Student: The target is a DUF7053 domain-containing protein from Xylariomycetidae: MPAETTISTIIPASTSPESVLKALHDHECYIRITCPQLISYKHISGTPNQLNESCLYEVTDKKPIGQTTFKLTLTNRDDGIEANVDGKAPTGALNIISKWVVSGNKLDEVVTIDSNMLMKKMIKGNVEKSHPEQHQGFYAAAAQA

The starting design is a 63-residue minibinder: NDEEVSPEEKQIIRDFIANVKDQPGYSEKMLELVKRLYKSGKDKALKIALKIIAKYLKKILPF

Predicted structure:
Amino acid sequence: MPAETTISTIIPASTSPESVLKALHDHECYIRITCPQLISYKHISGTPNQLNESCLYEVTDKKPIGQTTFKLTLTNRDDGIEANVDGKAPTGALNIISKWVVSGNKLDEVVTIDSNMLMKKMIKGNVEKSHPEQHQGFYAAAAQA
Amino acid sequence: NDEEVSPEEKQIIRDFIANVKDQPGYSEKMLELVKRLYKSGKDKALKIALKIIAKYLKKILPF
Repeated sequence: MPAETTISTIIPASTSPESVLKALHDHECYIRITCPQLISYKHISGTPNQLNESCLYEVTDKKPIGQTTFKLTLTNRDDGIEANVDGKAPTGALNIISKWVVSGNKLDEVVTIDSNMLMKKMIKGNVEKSHPEQHQGFYAAAAQA
Repeated sequence: NDEEVSPEEKQIIRDFIANVKDQPGYSEKMLELVKRLYKSGKDKALKIALKIIAKYLKKILPF
């Protein structure tokens, strides 16, 4: 059974919900904020900035003991973005779906994790601990736009 | 809260042993330790192996 968690933060008064949505729709911005040790990424298919169209990327991120490469599908929505991560580890495959929604003065992120029970628990814990800072990253990017 | 290690958890350890040497940050010392813990068959040793695997996974998994 997949695990699920929700992270909800308030958009600062100094920033508009529209600017946050624009930052989410910017795929380079999304990738750089969600992969803080980004080495590179490559656009594989799909039309960026086209609503409801899946865009496939291959992303390489630096980790403490090397680097990992995973597939990321980004789909812009009217009110947010959906991200689908497919990856693998020595212990098996994993799939992580993140649904981001801007609604009023809130940014909501719902993360669904499908993997073995060990990775599920670990990833859920990391998401709950570290993703509020990612929300602040989107707010900072939105303020610069 | 059970001390018993499930068949799924044992499969996680077996998969790790089979696949980790192709992975970033591979350590022969770590693999040898996990193999010894797995061969013992004791639930406490298997839980330690799972903790070692979790620590490794934390360093390589996205998110």

Where do they meet?

Tutor: All structures and binding outcomes here are computed, not measured. The binder's first helix lies against the target's P90 and T91 loop and reaches N116, M117 and L118. Its third helix meets target I65 and a hydrophobic helical surface bearing L118 and M122. Its tail, residues 61 to 63, extends toward target I96, N126 and H131.

Student: What does V20L do, in the binder's first helix?

Tutor: Predicted affinity rises, and this candidate becomes the baseline. Valine rests against target P90, whereas leucine only grazes it, so the contacts don't explain the gain.

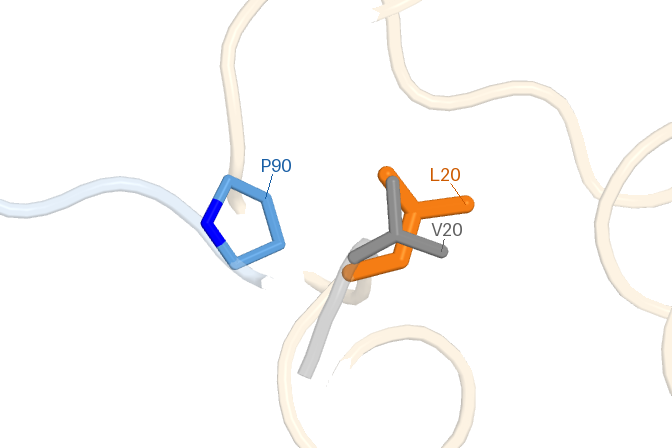
V20L beside target P90, with the old side chain gray, the new one orange and target residues blue. In every panel, a dashed line is a polar contact in that particular model; the text follows the consensus of the predictions, so the two can differ.

Student: And Q23I, in the loop after that helix?

Tutor: It is a poorer predicted binder. Both residues touch target P90, but binder G25 loses its backbone hydrogen bond to target I65, despite added packing elsewhere. Isoleucine branches near the backbone and may distort the loop.

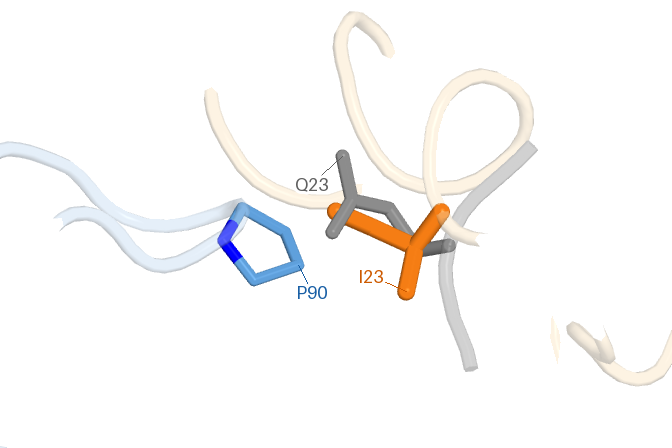
Q23I beside target P90.

Student: What about I12L, in the first helix?

Tutor: Predicted affinity falls. Leucine keeps target T91 and L118 but loses N116, and binder E8 loses its packing and hydrogen bond with target M117. These side chains are isomers, so shape seems to matter.

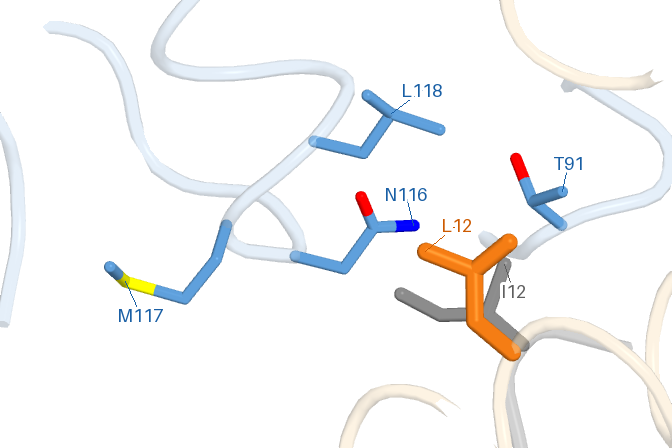
I12L with target T91, N116, M117 and L118.

Student: How does L61F fare, in the tail?

Tutor: It is a far poorer predicted binder. Leucine nestles against target M119, M122 and I123. Phenylalanine leaves M119, reaches A89 and L94, and makes a backbone hydrogen bond to target K63. The rigid ring may fit badly despite those additions.

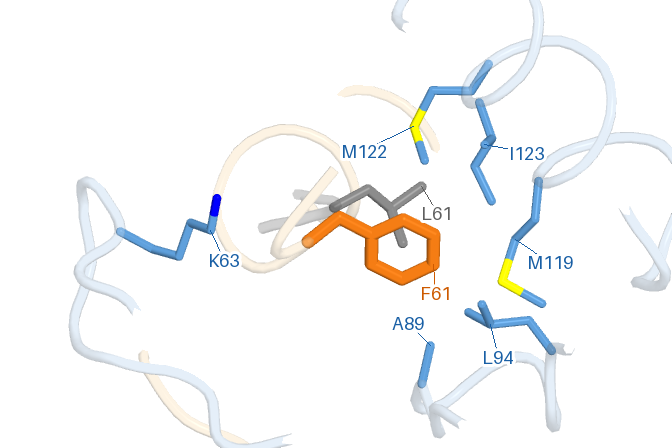
L61F with target K63, A89, L94, M119, M122 and I123.

Student: And F63Y, at the binder's last residue?

Tutor: Predicted affinity is about the same, so the baseline stays. Tyrosine keeps the packing with target V85 and I96 and the backbone hydrogen bond to N126. It also touches H131, without evident benefit.

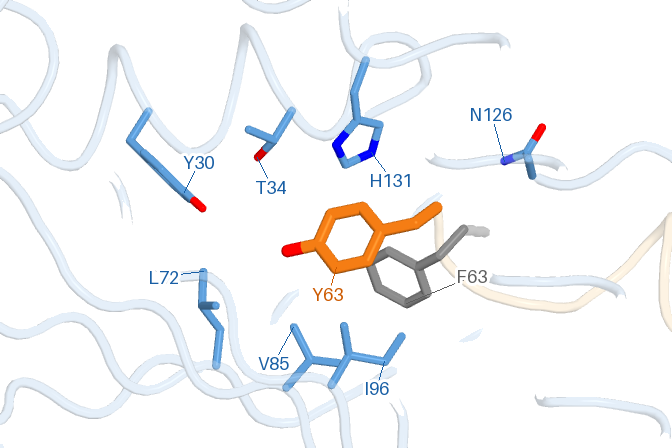
F63Y with target residues including V85, I96, N126 and H131.

Student: What happens with L61I?

Tutor: Predicted affinity falls. Isoleucine retains target M119, M122 and I123, adding L94 and a backbone hydrogen bond to K63. Lost contacts are not the explanation; perhaps branching nearer the backbone strains the tail.

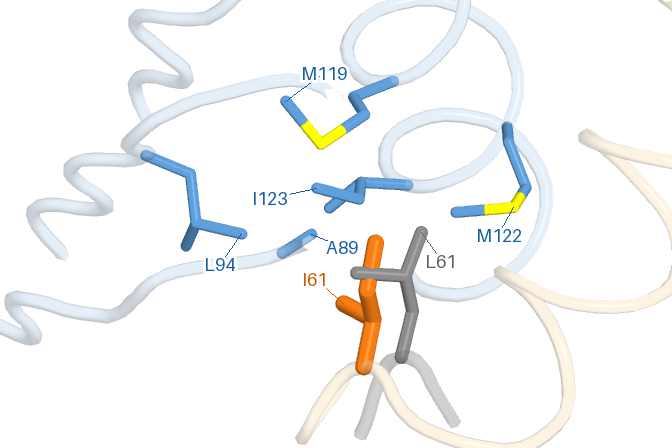
L61I with target A89, L94, M119, M122 and I123.

Student: What about F63A?

Tutor: This candidate is a better predicted binder and the new baseline. Residue 63 gives up its packing with target V85 and I96, and its backbone hydrogen bond moves from N126 to H131. Binder P62 takes over both I96 and the bond to N126. Removing the ring apparently lets the tail settle differently.

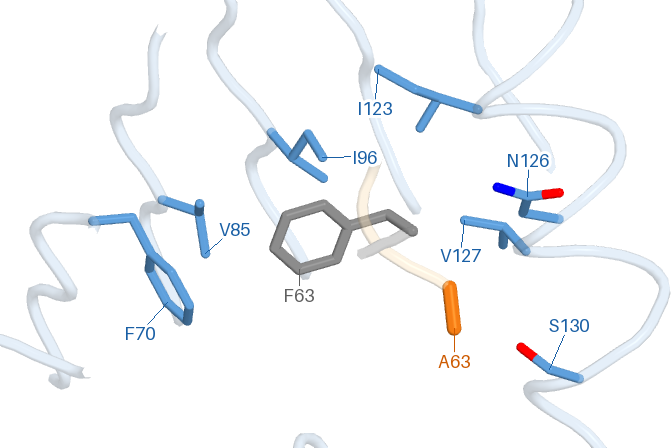
F63A with target residues including V85, I96 and N126.

Student: With V20L and F63A in place, what does Q23F do?

Tutor: Predicted affinity rises, so the substitution joins the baseline. Glutamine touches only target P90, while phenylalanine spreads across K88, A89 and P90, and binder P62 gains target L94. Broader packing could help, though that is only an inference.

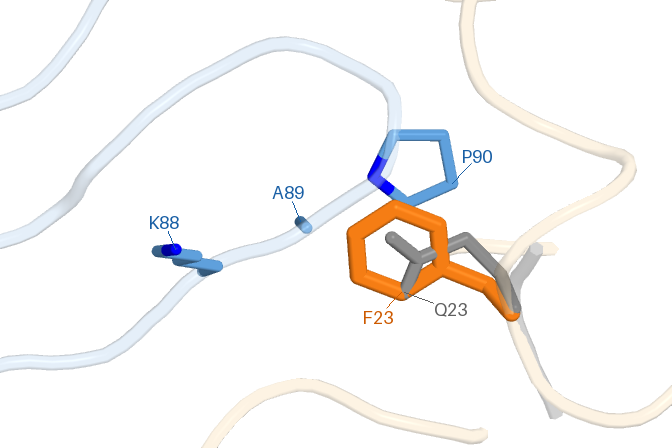
Q23F with target K88, A89 and P90.

Student: How does L61I fare on this baseline?

Tutor: Predicted affinity falls sharply. Isoleucine gains target L94 but loses M122 and the backbone hydrogen bond to K63. Binder P62 shifts to target F70, giving up I96 and its bond to N126. The rearranged tail may depend more heavily on leucine's shape.

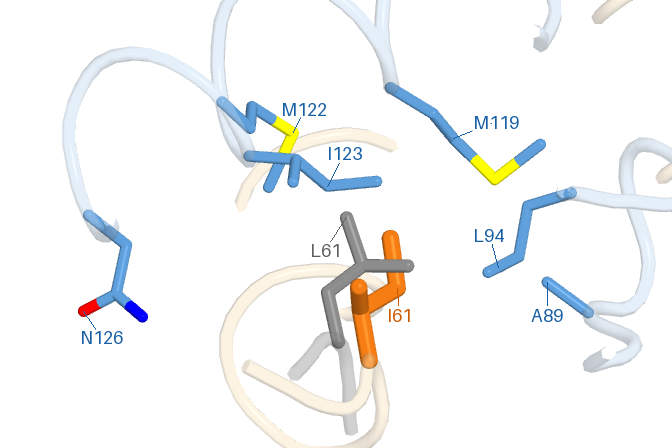
L61I with target residues including L94, M119, M122, I123 and N126.

Student: And F23Y?

Tutor: It is a comparable predicted binder, and F23 stays. Tyrosine covers the same target residues, K88, A89 and P90, and adds a hydrogen bond to the A89 backbone. Such a bond may only repay the cost of displacing water.

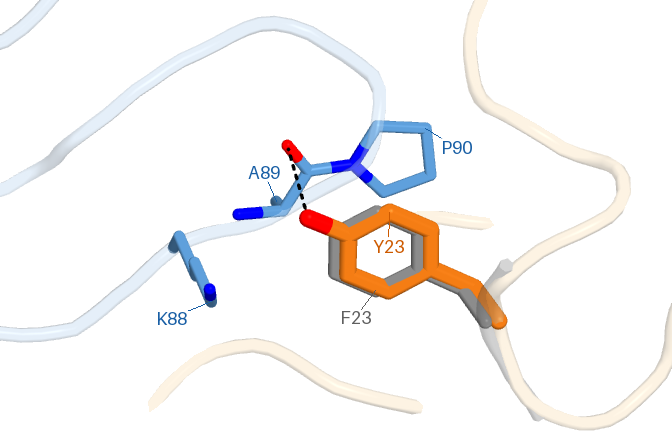
F23Y with target K88, A89 and P90.

Student: What does D15N do, in the first helix?

Tutor: Predicted affinity hardly moves, so D15 remains. Asparagine still lies against target T91 and now hydrogen-bonds to its backbone. Trading the negative charge for that bond brings no clear advantage.

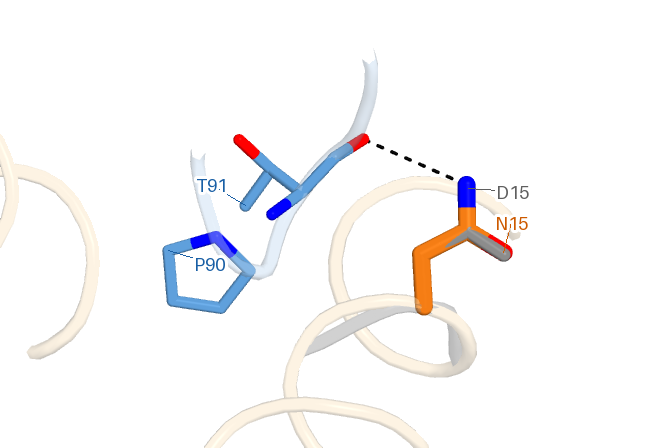
D15N with target P90 and T91.

Student: What about F23N?

Tutor: Predicted affinity holds roughly steady, and the baseline is unchanged. Asparagine keeps target P90 but loses K88 and A89. That weakens the idea that broad packing explains phenylalanine's advantage over glutamine.

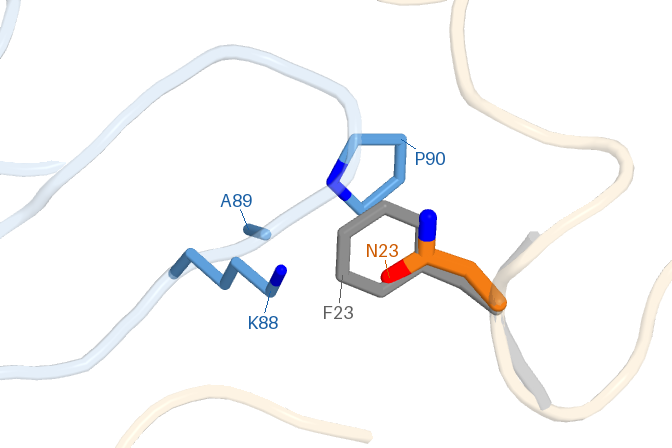
F23N with target K88, A89 and P90.

Student: And F23P?

Tutor: This candidate is a poorer predicted binder. Proline has no lasting contact with the target loop that phenylalanine covers. Binder E8 also loses target M117, and binder L57 loses M119. Proline restricts the backbone, which may shift how the whole binder sits.

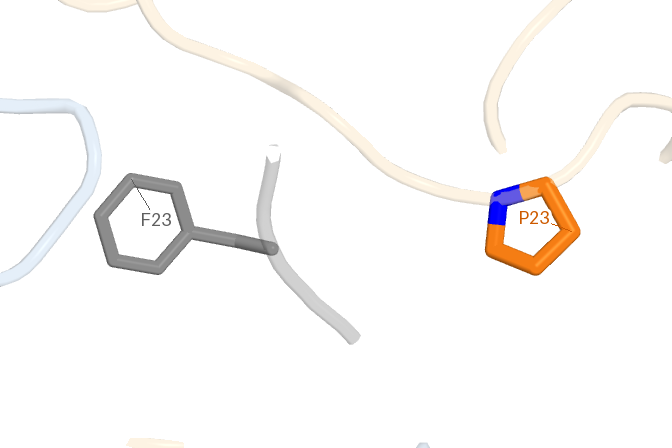
F23P, with the old binder laid onto the new pose and no target residue near enough to draw.

Student: How does D15R fare?

Tutor: Predicted affinity is essentially unchanged, and the substitution is not kept. Arginine touches target T91 as aspartate does, while binder A54 gains target M122. Negative, neutral and positive residues fare alike, suggesting that charge matters little here.

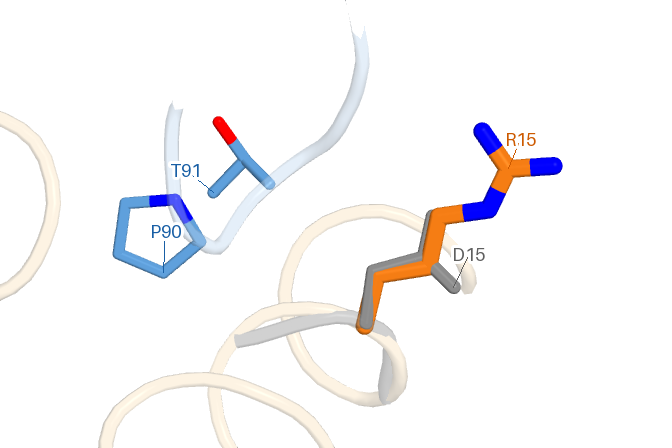
D15R with target P90 and T91.

Student: What happens with I12S?

Tutor: Predicted affinity falls. Serine keeps target T91 and hydrogen-bonds to N116, but no longer reaches L118. Binder A54 also loses L118, and binder L57 loses T91 and M119. A small polar residue probably leaves this hydrophobic cluster underfilled.

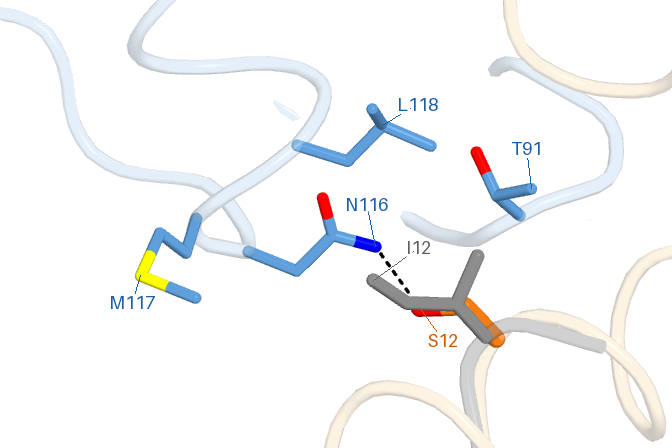
I12S with target T91, N116, M117 and L118.

Student: And L57V, in the third helix?

Tutor: That makes a much poorer predicted binder. Leucine spans target T91, L118, M119 and M122, while the shorter valine reaches only the methionines. The tail's backbone hydrogen bonds to target N126 and H131 also vanish, so leucine's reach may help position the tail.

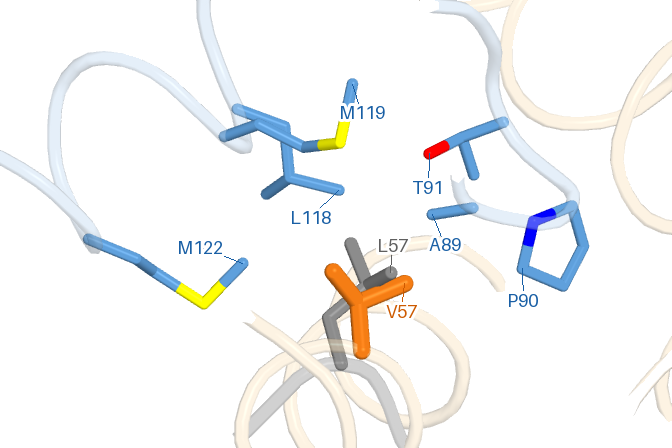
L57V with target residues including T91, L118, M119 and M122.

Student: What does F23S do?

Tutor: It leaves predicted affinity about level, and F23 is retained. Serine touches target P90 without reaching K88 or A89. As with asparagine, the ring looks dispensable, and the contacts don't explain why glutamine does less well.

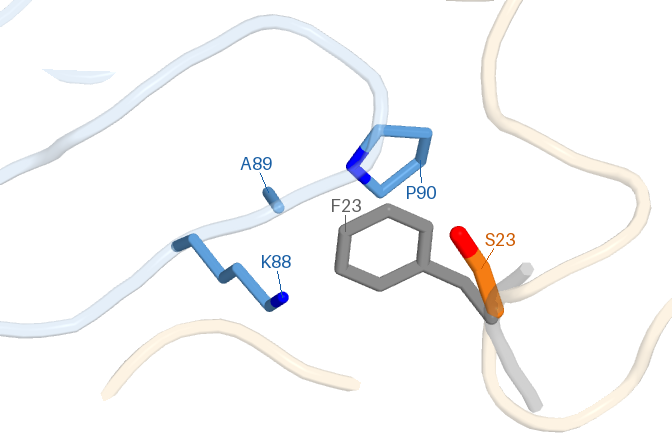
F23S with target K88, A89 and P90.

Student: What about K59L, in the third helix?

Tutor: This candidate is a similar predicted binder, so K59 stays. Both residues lie against target P64 and I65, although binder L57 loses target T91. Lysine's hydrocarbon stem may already supply the packing that leucine offers.

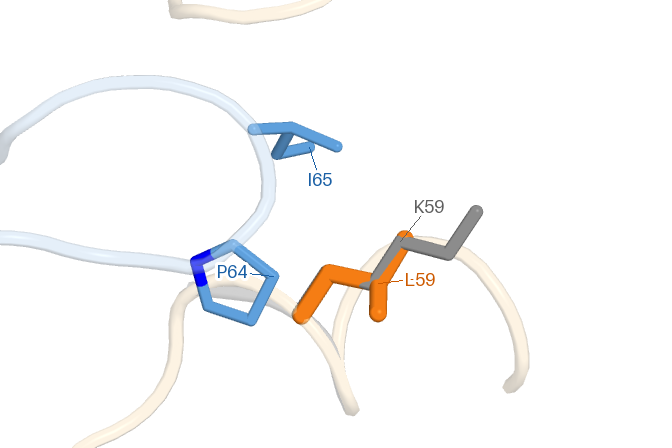
K59L with target P64 and I65.

Student: And A54V, in the same helix?

Tutor: Predicted affinity falls. Valine keeps target L118 and adds M122, but binder L57 loses target M119, and binder P62 loses target L94. The extra bulk may push those neighbors out of place.

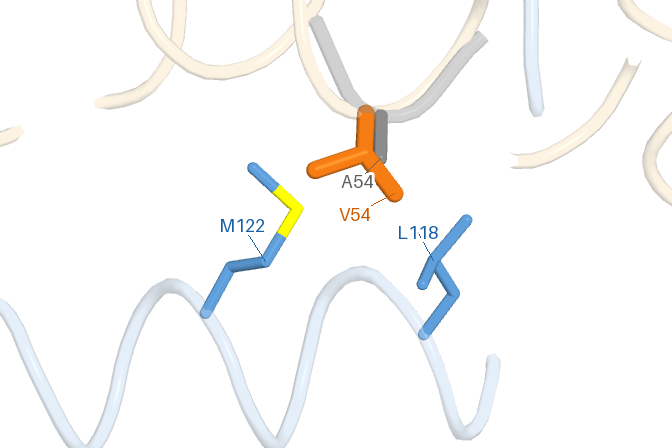
A54V with target L118 and M122.

Student: Which design is best overall?

Tutor: The baseline carrying V20L, Q23F and F63A is a far better predicted binder than the start, and its interface is modelled with confidence. Its sequence is: NDEEVSPEEKQIIRDFIANLKDFPGYSEKMLELVKRLYKSGKDKALKIALKIIAKYLKKILPA

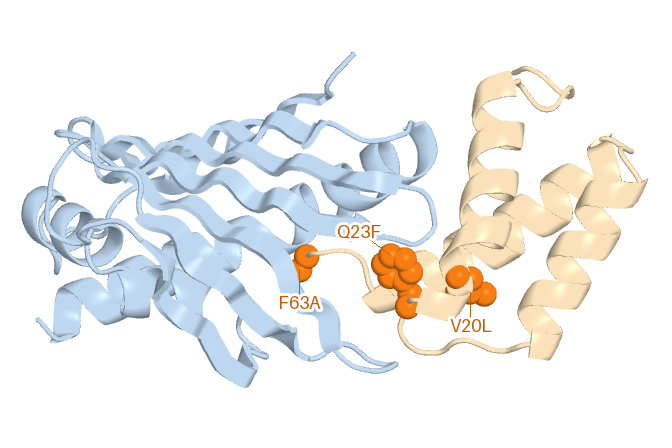
The final complex, with the target pale blue, the binder pale orange and the side chains from V20L, Q23F and F63A as orange spheres.

Student: So what does this target want from a binder?

Tutor: The predictions favor precisely shaped aliphatic side chains against the target's helical surface from L118 to I123: isoleucine at binder position 12, leucines at 57 and 61, and a small alanine at 54. They disfavor shortening 57 or putting phenylalanine or isoleucine at 61 most strongly, and also disfavor leucine or serine at 12 and valine at 54.

At the binder's end they favor alanine over an aromatic ring, with P62 against target L94 and I96 and the tail's backbone bonded to N126 and H131. Near target P90 they favor leucine over valine at binder position 20. Position 23 accepts phenylalanine, tyrosine, asparagine or serine, while glutamine does less well, and isoleucine and proline are best avoided. Binder positions 15 and 59 tolerate the substitutions tried. Throughout, the predictions seem to favor preserving the fit of the hydrophobic cluster and tail over simply adding a contact or hydrogen bond.